A two-helix minibinder against a universal stress protein

The starting design was an 89-residue minibinder that laid two helices across a mostly helical face of a universal stress protein from Desulfobacterales, or possibly one domain of it. Every structure and outcome here is a computed prediction, and none comes from an assay.

Target sequence: MFKNILVPIDITKESSWTSIFPFAIAQAEKFDSKLNVMTVLDLKFVKMMNLVQADFGINAYKFPKDFRDEYMGKIEKQLEILMNERIPKNIETECFVREGKAYAEILTAAKELKADLIIIKASHQSAIKEYVLGGNSSQVMRYAKCPVLIVRNA

Starting binder: MEEETEEEEEKREKREESRKIMRILFDIFEILMEFPEGVVKLMQSVKKKGVPESVFDILKAIFEILAELMYIIFRLIFEVDDEMEKEEE

Structure prediction before any mutation:
Amino acid sequence: MFKNILVPIDITKESSWTSIFPFAIAQAEKFDSKLNVMTVLDLKFVKMMNLVQADFGINAYKFPKDFRDEYMGKIEKQLEILMNERIPKNIETECFVREGKAYAEILTAAKELKADLIIIKASHQSAIKEYVLGGNSSQVMRYAKCPVLIVRNA
Amino acid sequence: MEEETEEEEEKREKREESRKIMRILFDIFEILMEFPEGVVKLMQSVKKKGVPESVFDILKAIFEILAELMYIIFRLIFEVDDEMEKEEE
């Protein structure tokens, strides 16, 4: 049934994973599923450095590469730690980090993993901070080739 | 046997504290990102209006200093987390 579940979260926001993990765990226990947890990063500093190099000729060869690789590696480690603490050991899990537009990376990952369920949080309560997530859940719903479970908080 | 349980509880509490510290540091980093972003927007505006090159060079130097400071701050965040993880071993 649901054997490969994709669970996008925002590791920097506790409310993101505290609301999603119970549902993901319940589904994985019921269907004996693998949970694939991902975070997508919007790296403003890297984007800014690329812009200044292109428009003004500022040499940024050192900053974008070192910053990107170190930040993504740190976040992936924190994600592993979180999953080891919050997801029961009897559930098969894997985690990874992507960079880019969240909905696009989610859809790409779902295709690569042959995910048969996506569990994603949606929120309209904080329009400024939730532009990407609110828009992301709508875009994921529109283009996903598998069922999408949208978690909403009361 | 029970000493291992207490040690695990202490390690869990340290990790929770570390995540709180990391969240605060990332929040500070995001706030500080507005400064170099502001300088870039100013550089773009000044370039379109054709001001003297000396003004542009000053803004460029300011941006480079801010970018280096942001990188140093980010590296310090990594060093704090690395030190906490070494204590777990």
């Amino acid at each position: 049934m649901f054997k490969n579940i994709l669970v996008p979260i925002d590791i920097t926001k506790e409310s993101s994973w505290t609301s999603i993990f119970p549902f993901a765990i319940a589904q994985a226990e019921k269907f004996d599923s693998k949970l694939n947890v991902m975070t997508v990063l919007d790296l403003k500093f890297v984007k800014m450095m690329n812009l200044v190099q292109a428009d003004f000729g500022i040499n940024a060869y050192k900053f974008p590469k070192d910053f990107r690789d170190e930040y993504m590696g740190k976040i992936e480690k924190q994600l592993e730690i979180l999953m080891n603490e919050r997801i029961p050991k009897n559930i098969e899990t894997e985690c990874f980090v992507r960079e880019g537009k969240a909905y696009a990376e989610i859809l790409t990952a779902a295709k690569e993993l042959k995910a048969d369920l996506i569990i994603i949080k949606a929120s309209h309560q904080s329009a400024i901070k939730e532009y990407v997530l609110g828009g992301n859940s709508s875009q994921v719903m529109r283009y996903a080739k598998c069922p999408v479970l949208i978690v909403r908080n009361a | 046997m029970e000493e291992e349980t207490e040690e695990e509880e202490e390690k869990r509490e340290k990790r929770e504290e570390s995540r709180k510290i990391m969240r605060i540091l990332f929040d500070i980093f995001e706030i500080l990102m507005e400064f170099p972003e502001g300088v870039v927007k100013l550089m773009q505006s000044v370039k379109k209006k054709g001001v003297p090159e000396s003004v542009f060079d000053i803004l460029k130097a300011i941006f480079e200093i801010l970018a280096e400071l942001m990188y140093i701050i980010f590296r310090l965040i990594f060093e704090v987390d690395d030190e906490m993880e070494k204590e777990e071993e």

The binder's first helix rested on the target's Phe45, Met48, Val52 and Phe56, and formed salt bridges with target Glu85. The second helix shared that hydrophobic patch and continued past the target's Phe67, Tyr71 and Lys74. Each variant was made from, and compared with, the best design up to that point, called the parent.

The first variant was p.Met33Tyr + p.Tyr71Gly + p.Phe74Gln. Binder Met33 had packed on the target's Lys44, Phe45 and Met48, binder Tyr71 on target Phe63, and binder Phe74 on target Phe67 and Tyr71. The trio was predicted to stabilize the complex and became the parent. Tyr33 kept the old packing and hydrogen-bonded to the backbone of target Lys44, Gly71 made a backbone hydrogen bond to target Tyr61, and Gln74 stayed against target Phe67. The new bonds may have helped, but no single replacement could be credited.

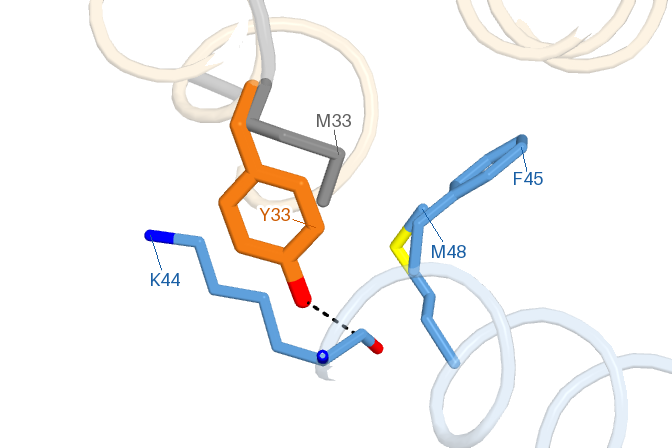
The p.Met33Tyr replacement beside target Lys44, Phe45 and Met48 (blue), with the old side chain (gray) overlaid on the new (orange). Dashes in these pictures mark polar contacts in a single prediction; some don't hold up in repeat predictions, and the text doesn't count them.

Next, p.Phe78Glu changed a ring on the second helix that lay against the target's Phe67, Glu70, Tyr71 and Lys74. The modelled interaction got far weaker, and no reliable pose emerged. A carboxylate probably suited neither the aromatic rings nor the negative charge of target Glu70.

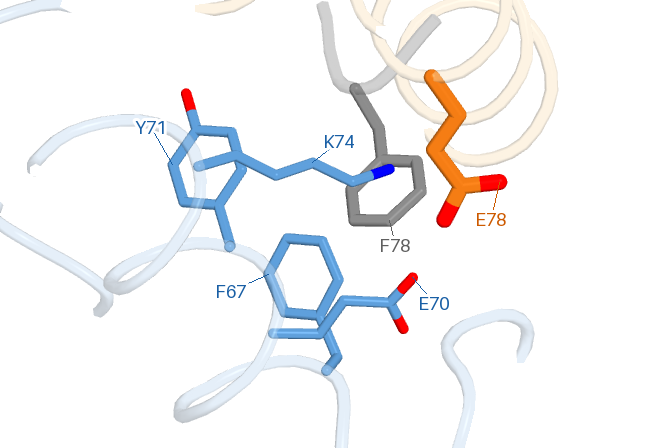
The p.Phe78Glu replacement with target Phe67, Glu70, Tyr71 and Lys74.

On the first helix, p.Met22Phe enlarged a residue that only grazed target Ile75. Predicted stability hardly moved, so the parent stayed. The ring did pack on that isoleucine, but gains and losses elsewhere may have cancelled any benefit.

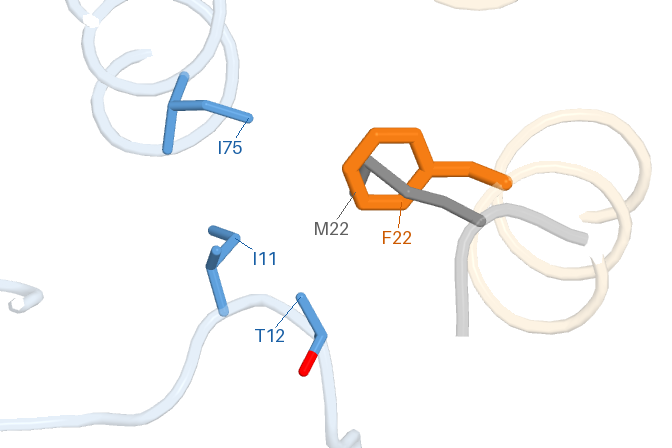
The p.Met22Phe replacement with target Ile11, Thr12 and Ile75.

In p.Arg19Leu + p.Arg23Tyr + p.Phe78Arg, binder Phe78 was replaced along with two arginines. Arg19 had packed on target Trp17 and paired with target Glu85, close to the like charge of target Arg86, while Arg23 had brushed target Thr12 and Lys13. The combination was predicted to destabilize the complex, and its placement was uncertain. Losing the salt bridge or bringing a charge among the target's rings could each have contributed.

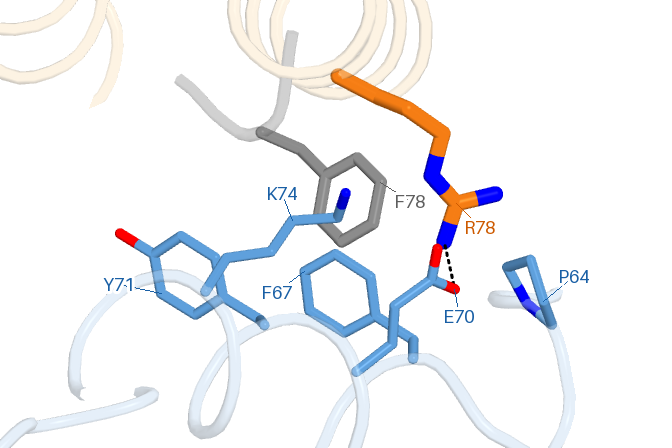
The p.Phe78Arg replacement with target Phe67, Glu70, Tyr71 and Lys74.

Alone, p.Arg23Ser shortened the arginine that brushed target Thr12 and Lys13. The modelled interaction got stronger, and this variant became the parent. Serine itself only skimmed target Thr12, while farther away binder Gln44 gained a hydrogen bond to target Asp55 and binder Asp81 a salt bridge to target Lys74. Removing a positive charge near target Lys13 may have eased repulsion.

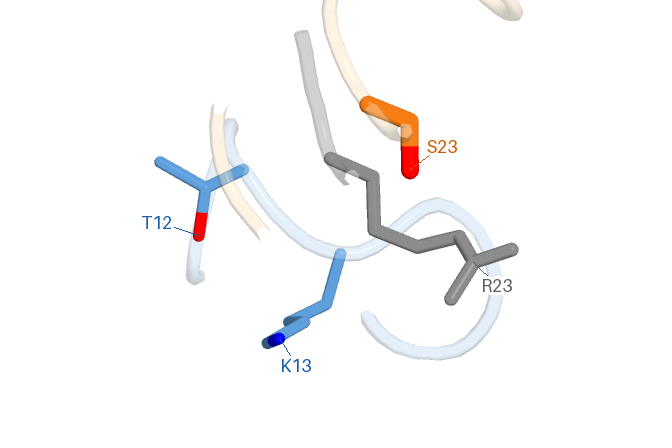
The p.Arg23Ser replacement with target Thr12 and Lys13.

The replacement p.Lys47Tyr put a ring where a lysine had leaned on target Phe56. It was predicted to destabilize the complex. Tyrosine still packed on that phenylalanine, but the bond between binder Gln44 and target Asp55 disappeared. A flexible, positive side chain perhaps fitted better beside the aspartate.

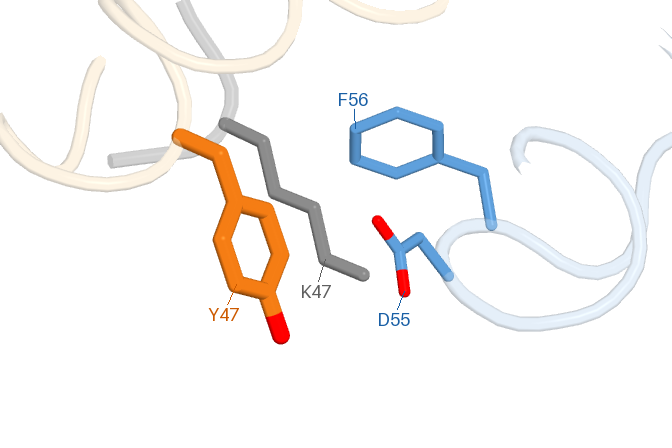
The p.Lys47Tyr replacement with target Asp55 and Phe56.

With p.Phe29Glu, a ring that packed on target Phe45 gave way to an acid. The modelled interaction became much weaker. Glutamate made only glancing contact with target Tyr71, and binder Glu30 and Tyr33 both lost their polar links to target Lys44. The phenylalanine had probably covered hydrophobic surface and steadied its neighbours.

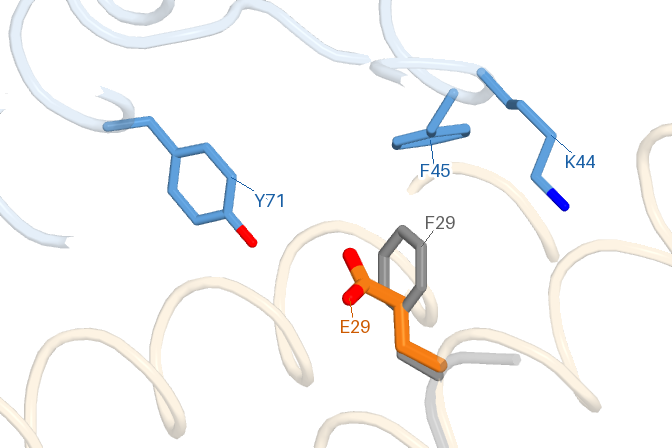
The p.Phe29Glu replacement with target Lys44, Phe45 and Tyr71.

Near the end of the second helix, p.Glu85Asp trimmed a side chain resting on target Lys77. The complex was predicted to be about as stable as before, and the parent was retained. Aspartate formed a salt bridge with target Lys74, suggesting that either acid could find a partner among these lysines.

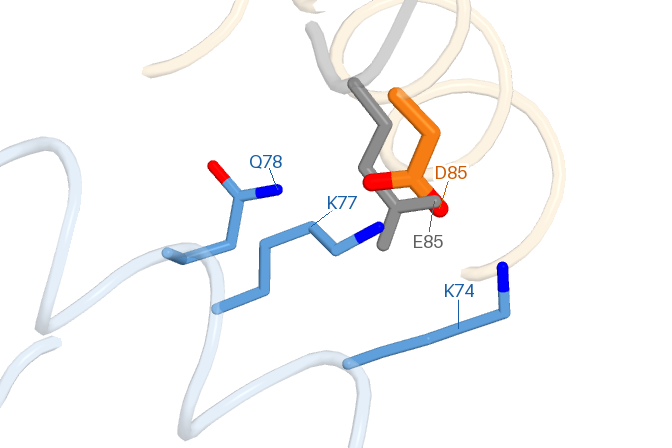
The p.Glu85Asp replacement with target Lys74, Lys77 and Gln78.

The variant p.Glu30Gln + p.Phe63Glu + p.Asp81Asn touched both helices. Binder Glu30 had formed a salt bridge with target Lys44, binder Phe63 had nestled among target Met48, Met49, Val52 and Ala60, and binder Asp81 had bonded to target Lys74 and Gln78. The set was predicted to destabilize the complex severely, leaving no dependable pose. A charge in the hydrophobic patch was a plausible cause, although the loss of the salt bridges could not be separated from it.

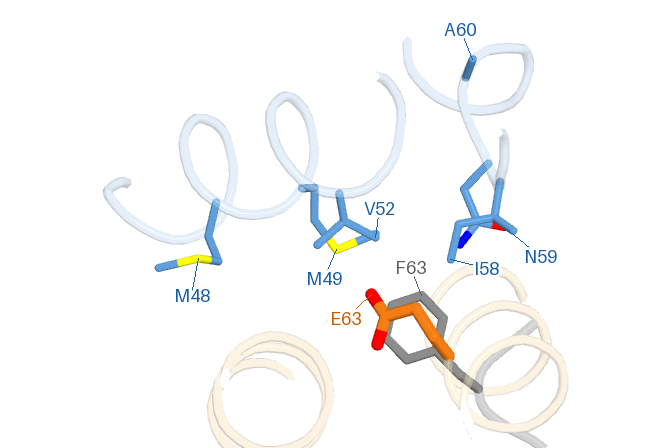
The p.Phe63Glu replacement with target Met48, Met49, Val52, Ile58 and Ala60.

The single replacement p.Glu30Ser revisited the acid paired with target Lys44. Here the modelled interaction got weaker. Serine held no lasting contact with the target, probably because it had neither the charge nor the reach to engage the lysine.

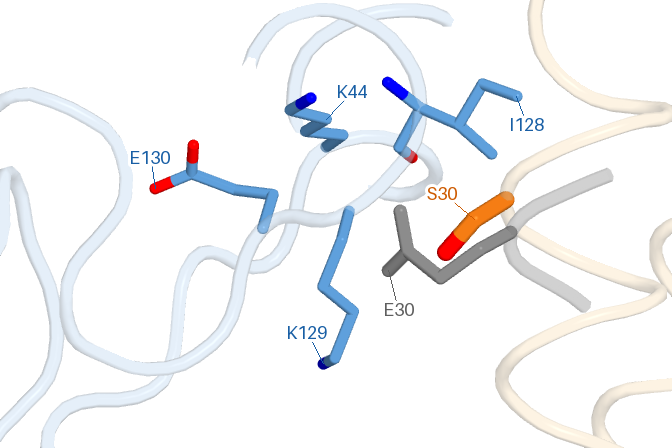
The p.Glu30Ser replacement with target Lys44, Ile128, Lys129 and Glu130.

Then came p.Glu34Gly + p.Lys60Asp + p.Glu85Phe. In the parent, Glu34 had just reached target Lys129, Lys60 had packed on target Ile58, and Glu85 on target Lys77. The modelled interaction got far weaker, with no trustworthy pose to inspect. Glycine can loosen a helix and aspartate packs poorly on isoleucine, but the cause remained unresolved.

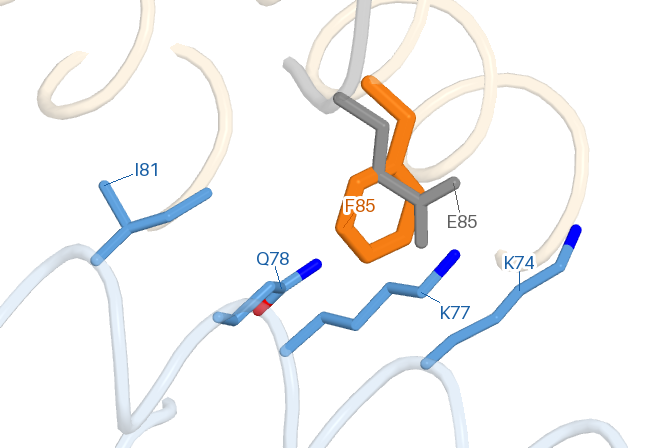
The p.Glu85Phe replacement with target Lys74, Lys77, Gln78 and Ile81.

In p.Glu68Met, a hydrophobic chain replaced an acid on the fringe of target Ala60 and Tyr61. The modelled interaction was essentially unchanged, and the variant was set aside. Methionine found no steady partner, so this position apparently contributed little.

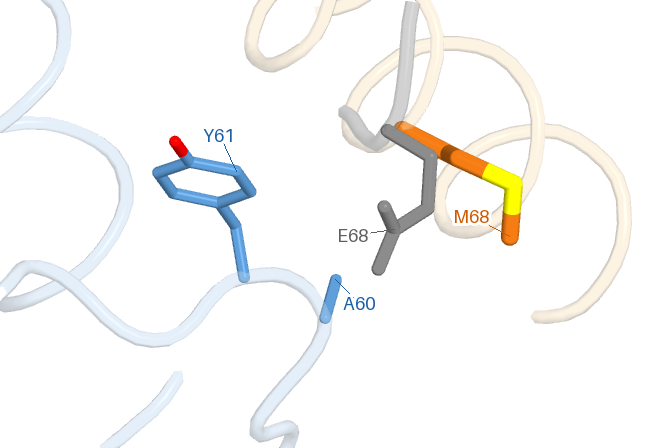
The p.Glu68Met replacement with target Ala60 and Tyr61.

The replacement p.Phe78Met returned to the ring lying on target Phe67, Glu70, Tyr71 and Lys74. It was predicted to stabilize the complex and was carried forward. Methionine kept the packing on the first three and added a backbone hydrogen bond with target Lys74, while binder Phe26 gained contact with target Ile75. Unlike glutamate or arginine, it preserved an uncharged, hydrophobic surface, and its flexibility may have allowed a closer fit than the ring did.

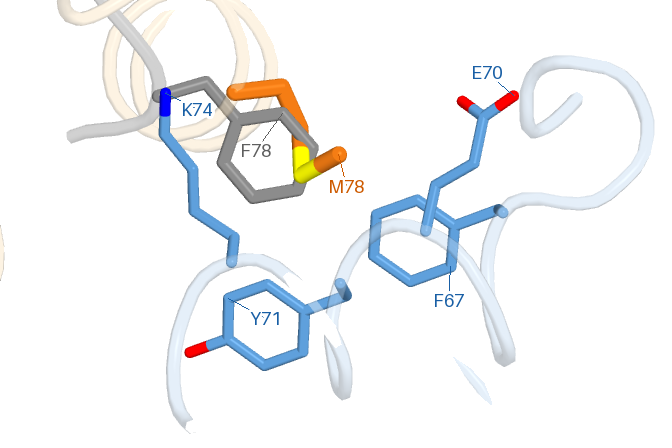
The p.Phe78Met replacement with target Phe67, Glu70, Tyr71 and Lys74.

One helical turn along, p.Asp81Tyr replaced an acid that by now barely met target Lys74. The modelled interaction got stronger, making this the new parent. Tyrosine packed on the target's Lys74, Ile75 and Gln78. Binder Met84 and Glu88 gained contacts with target Gln78 and Ile81 respectively, though binder Met22 and Phe26 lost some packing. The large ring probably covered surface that the short aspartate had left open.

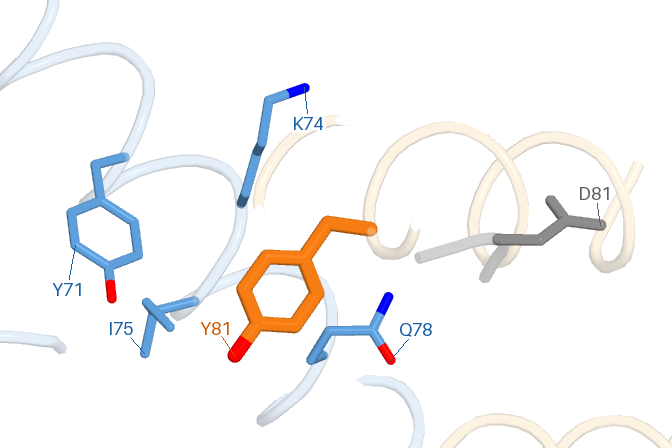
The p.Asp81Tyr replacement, with the old binder overlaid on the new pose, beside target Tyr71, Lys74, Ile75 and Gln78.

The variant p.Phe35Lys altered a first-helix residue with no persistent target contact. It was predicted to destabilize the complex. Lysine made no steady contact either, and binder Glu64 lost its packing on target Ala60. The contacts did not really explain this result, though the ring may have supported the binder's own fold.

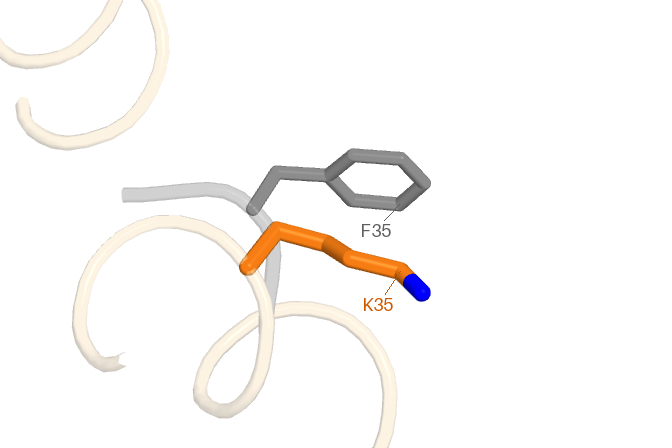
The p.Phe35Lys replacement, with no target residue near enough to be drawn.

With p.Glu68Gln, the acid at the edge of target Ala60 and Tyr61 became an amide. Predicted stability stayed about level, and the parent stood. Glutamine hydrogen-bonded to the backbone of target Ala60, but such a peripheral bond may merely have replaced one with water.

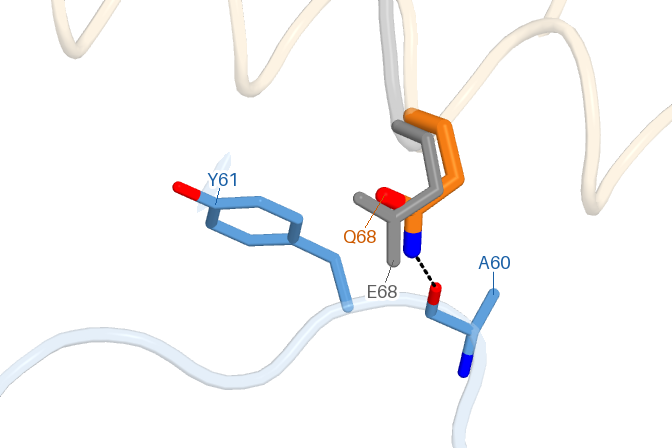
The p.Glu68Gln replacement with target Ala60 and Tyr61.

The variant p.Glu30Trp + p.Asp57Asn + p.Lys60Ala changed the salt-bridge partner of target Lys44, an aspartate with no regular target contact, and the lysine lying on target Ile58. The modelled interaction remained much the same, so the set was not adopted. Trp30 packed on target Lys44, Asn57 stayed clear, and Ala60 of the binder scarcely reached target Ile58. Tryptophan's packing might have substituted for the salt bridge in a way serine could not, although the accompanying replacements left that uncertain.

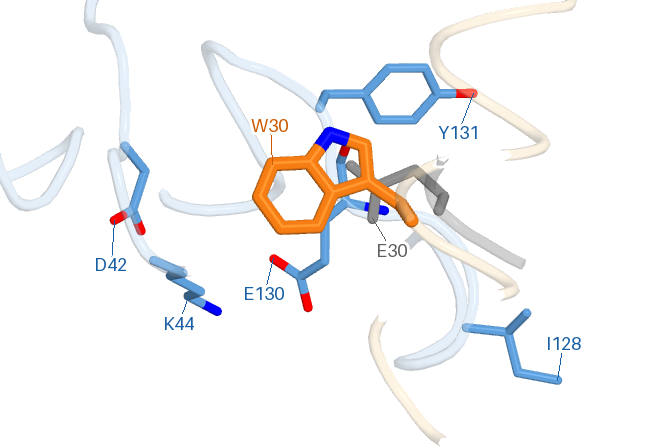
The p.Glu30Trp replacement with target Asp42, Lys44, Ile128, Glu130 and Tyr131.

The best design overall carried p.Arg23Ser + p.Met33Tyr + p.Tyr71Gly + p.Phe74Gln + p.Phe78Met + p.Asp81Tyr. Its modelled interaction was far stronger than that of the starting design, and its interface was predicted with confidence.

Final binder: MEEETEEEEEKREKREESRKIMSILFDIFEILYEFPEGVVKLMQSVKKKGVPESVFDILKAIFEILAELMGIIQRLIMEVYDEMEKEEE

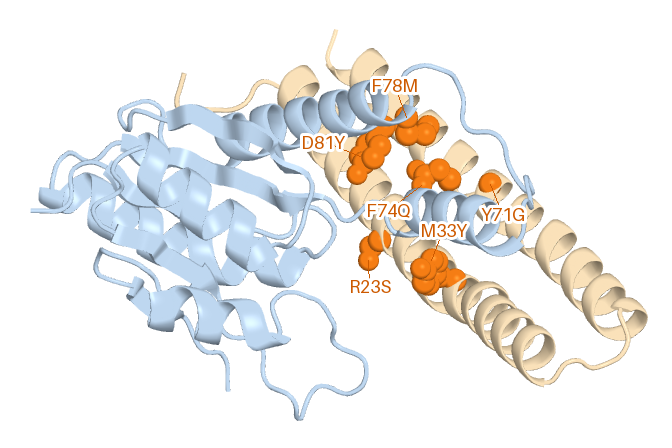
The final complex, with the target in pale blue, the binder in pale orange and side chains that differ from the start as orange spheres.

For this target, the predictions favored hydrophobic cover over the patch running from its Phe45 to its Ile58. Binder Phe29, Tyr33, Val40, Met43, Phe63 and Met70 supplied much of it, although only Phe29 was tested alone. Against the target's Phe67, Tyr71, Lys74 and Ile75, they favored flexible methionine at binder position 78 and tyrosine at 81.

Around these patches, the predictions favored small serine at binder position 23, lysine over tyrosine at 47, and a side chain at 30 long enough to engage target Lys44. Binder Arg15 and Arg19 kept their salt bridges to target Glu85, while binder position 68 tolerated the changes tried and 85 accepted either acid. The predictions argued against acids at binder positions 29 and 78, probably at 63 as well, and against lysine in place of binder Phe35, even though that residue lay off the interface.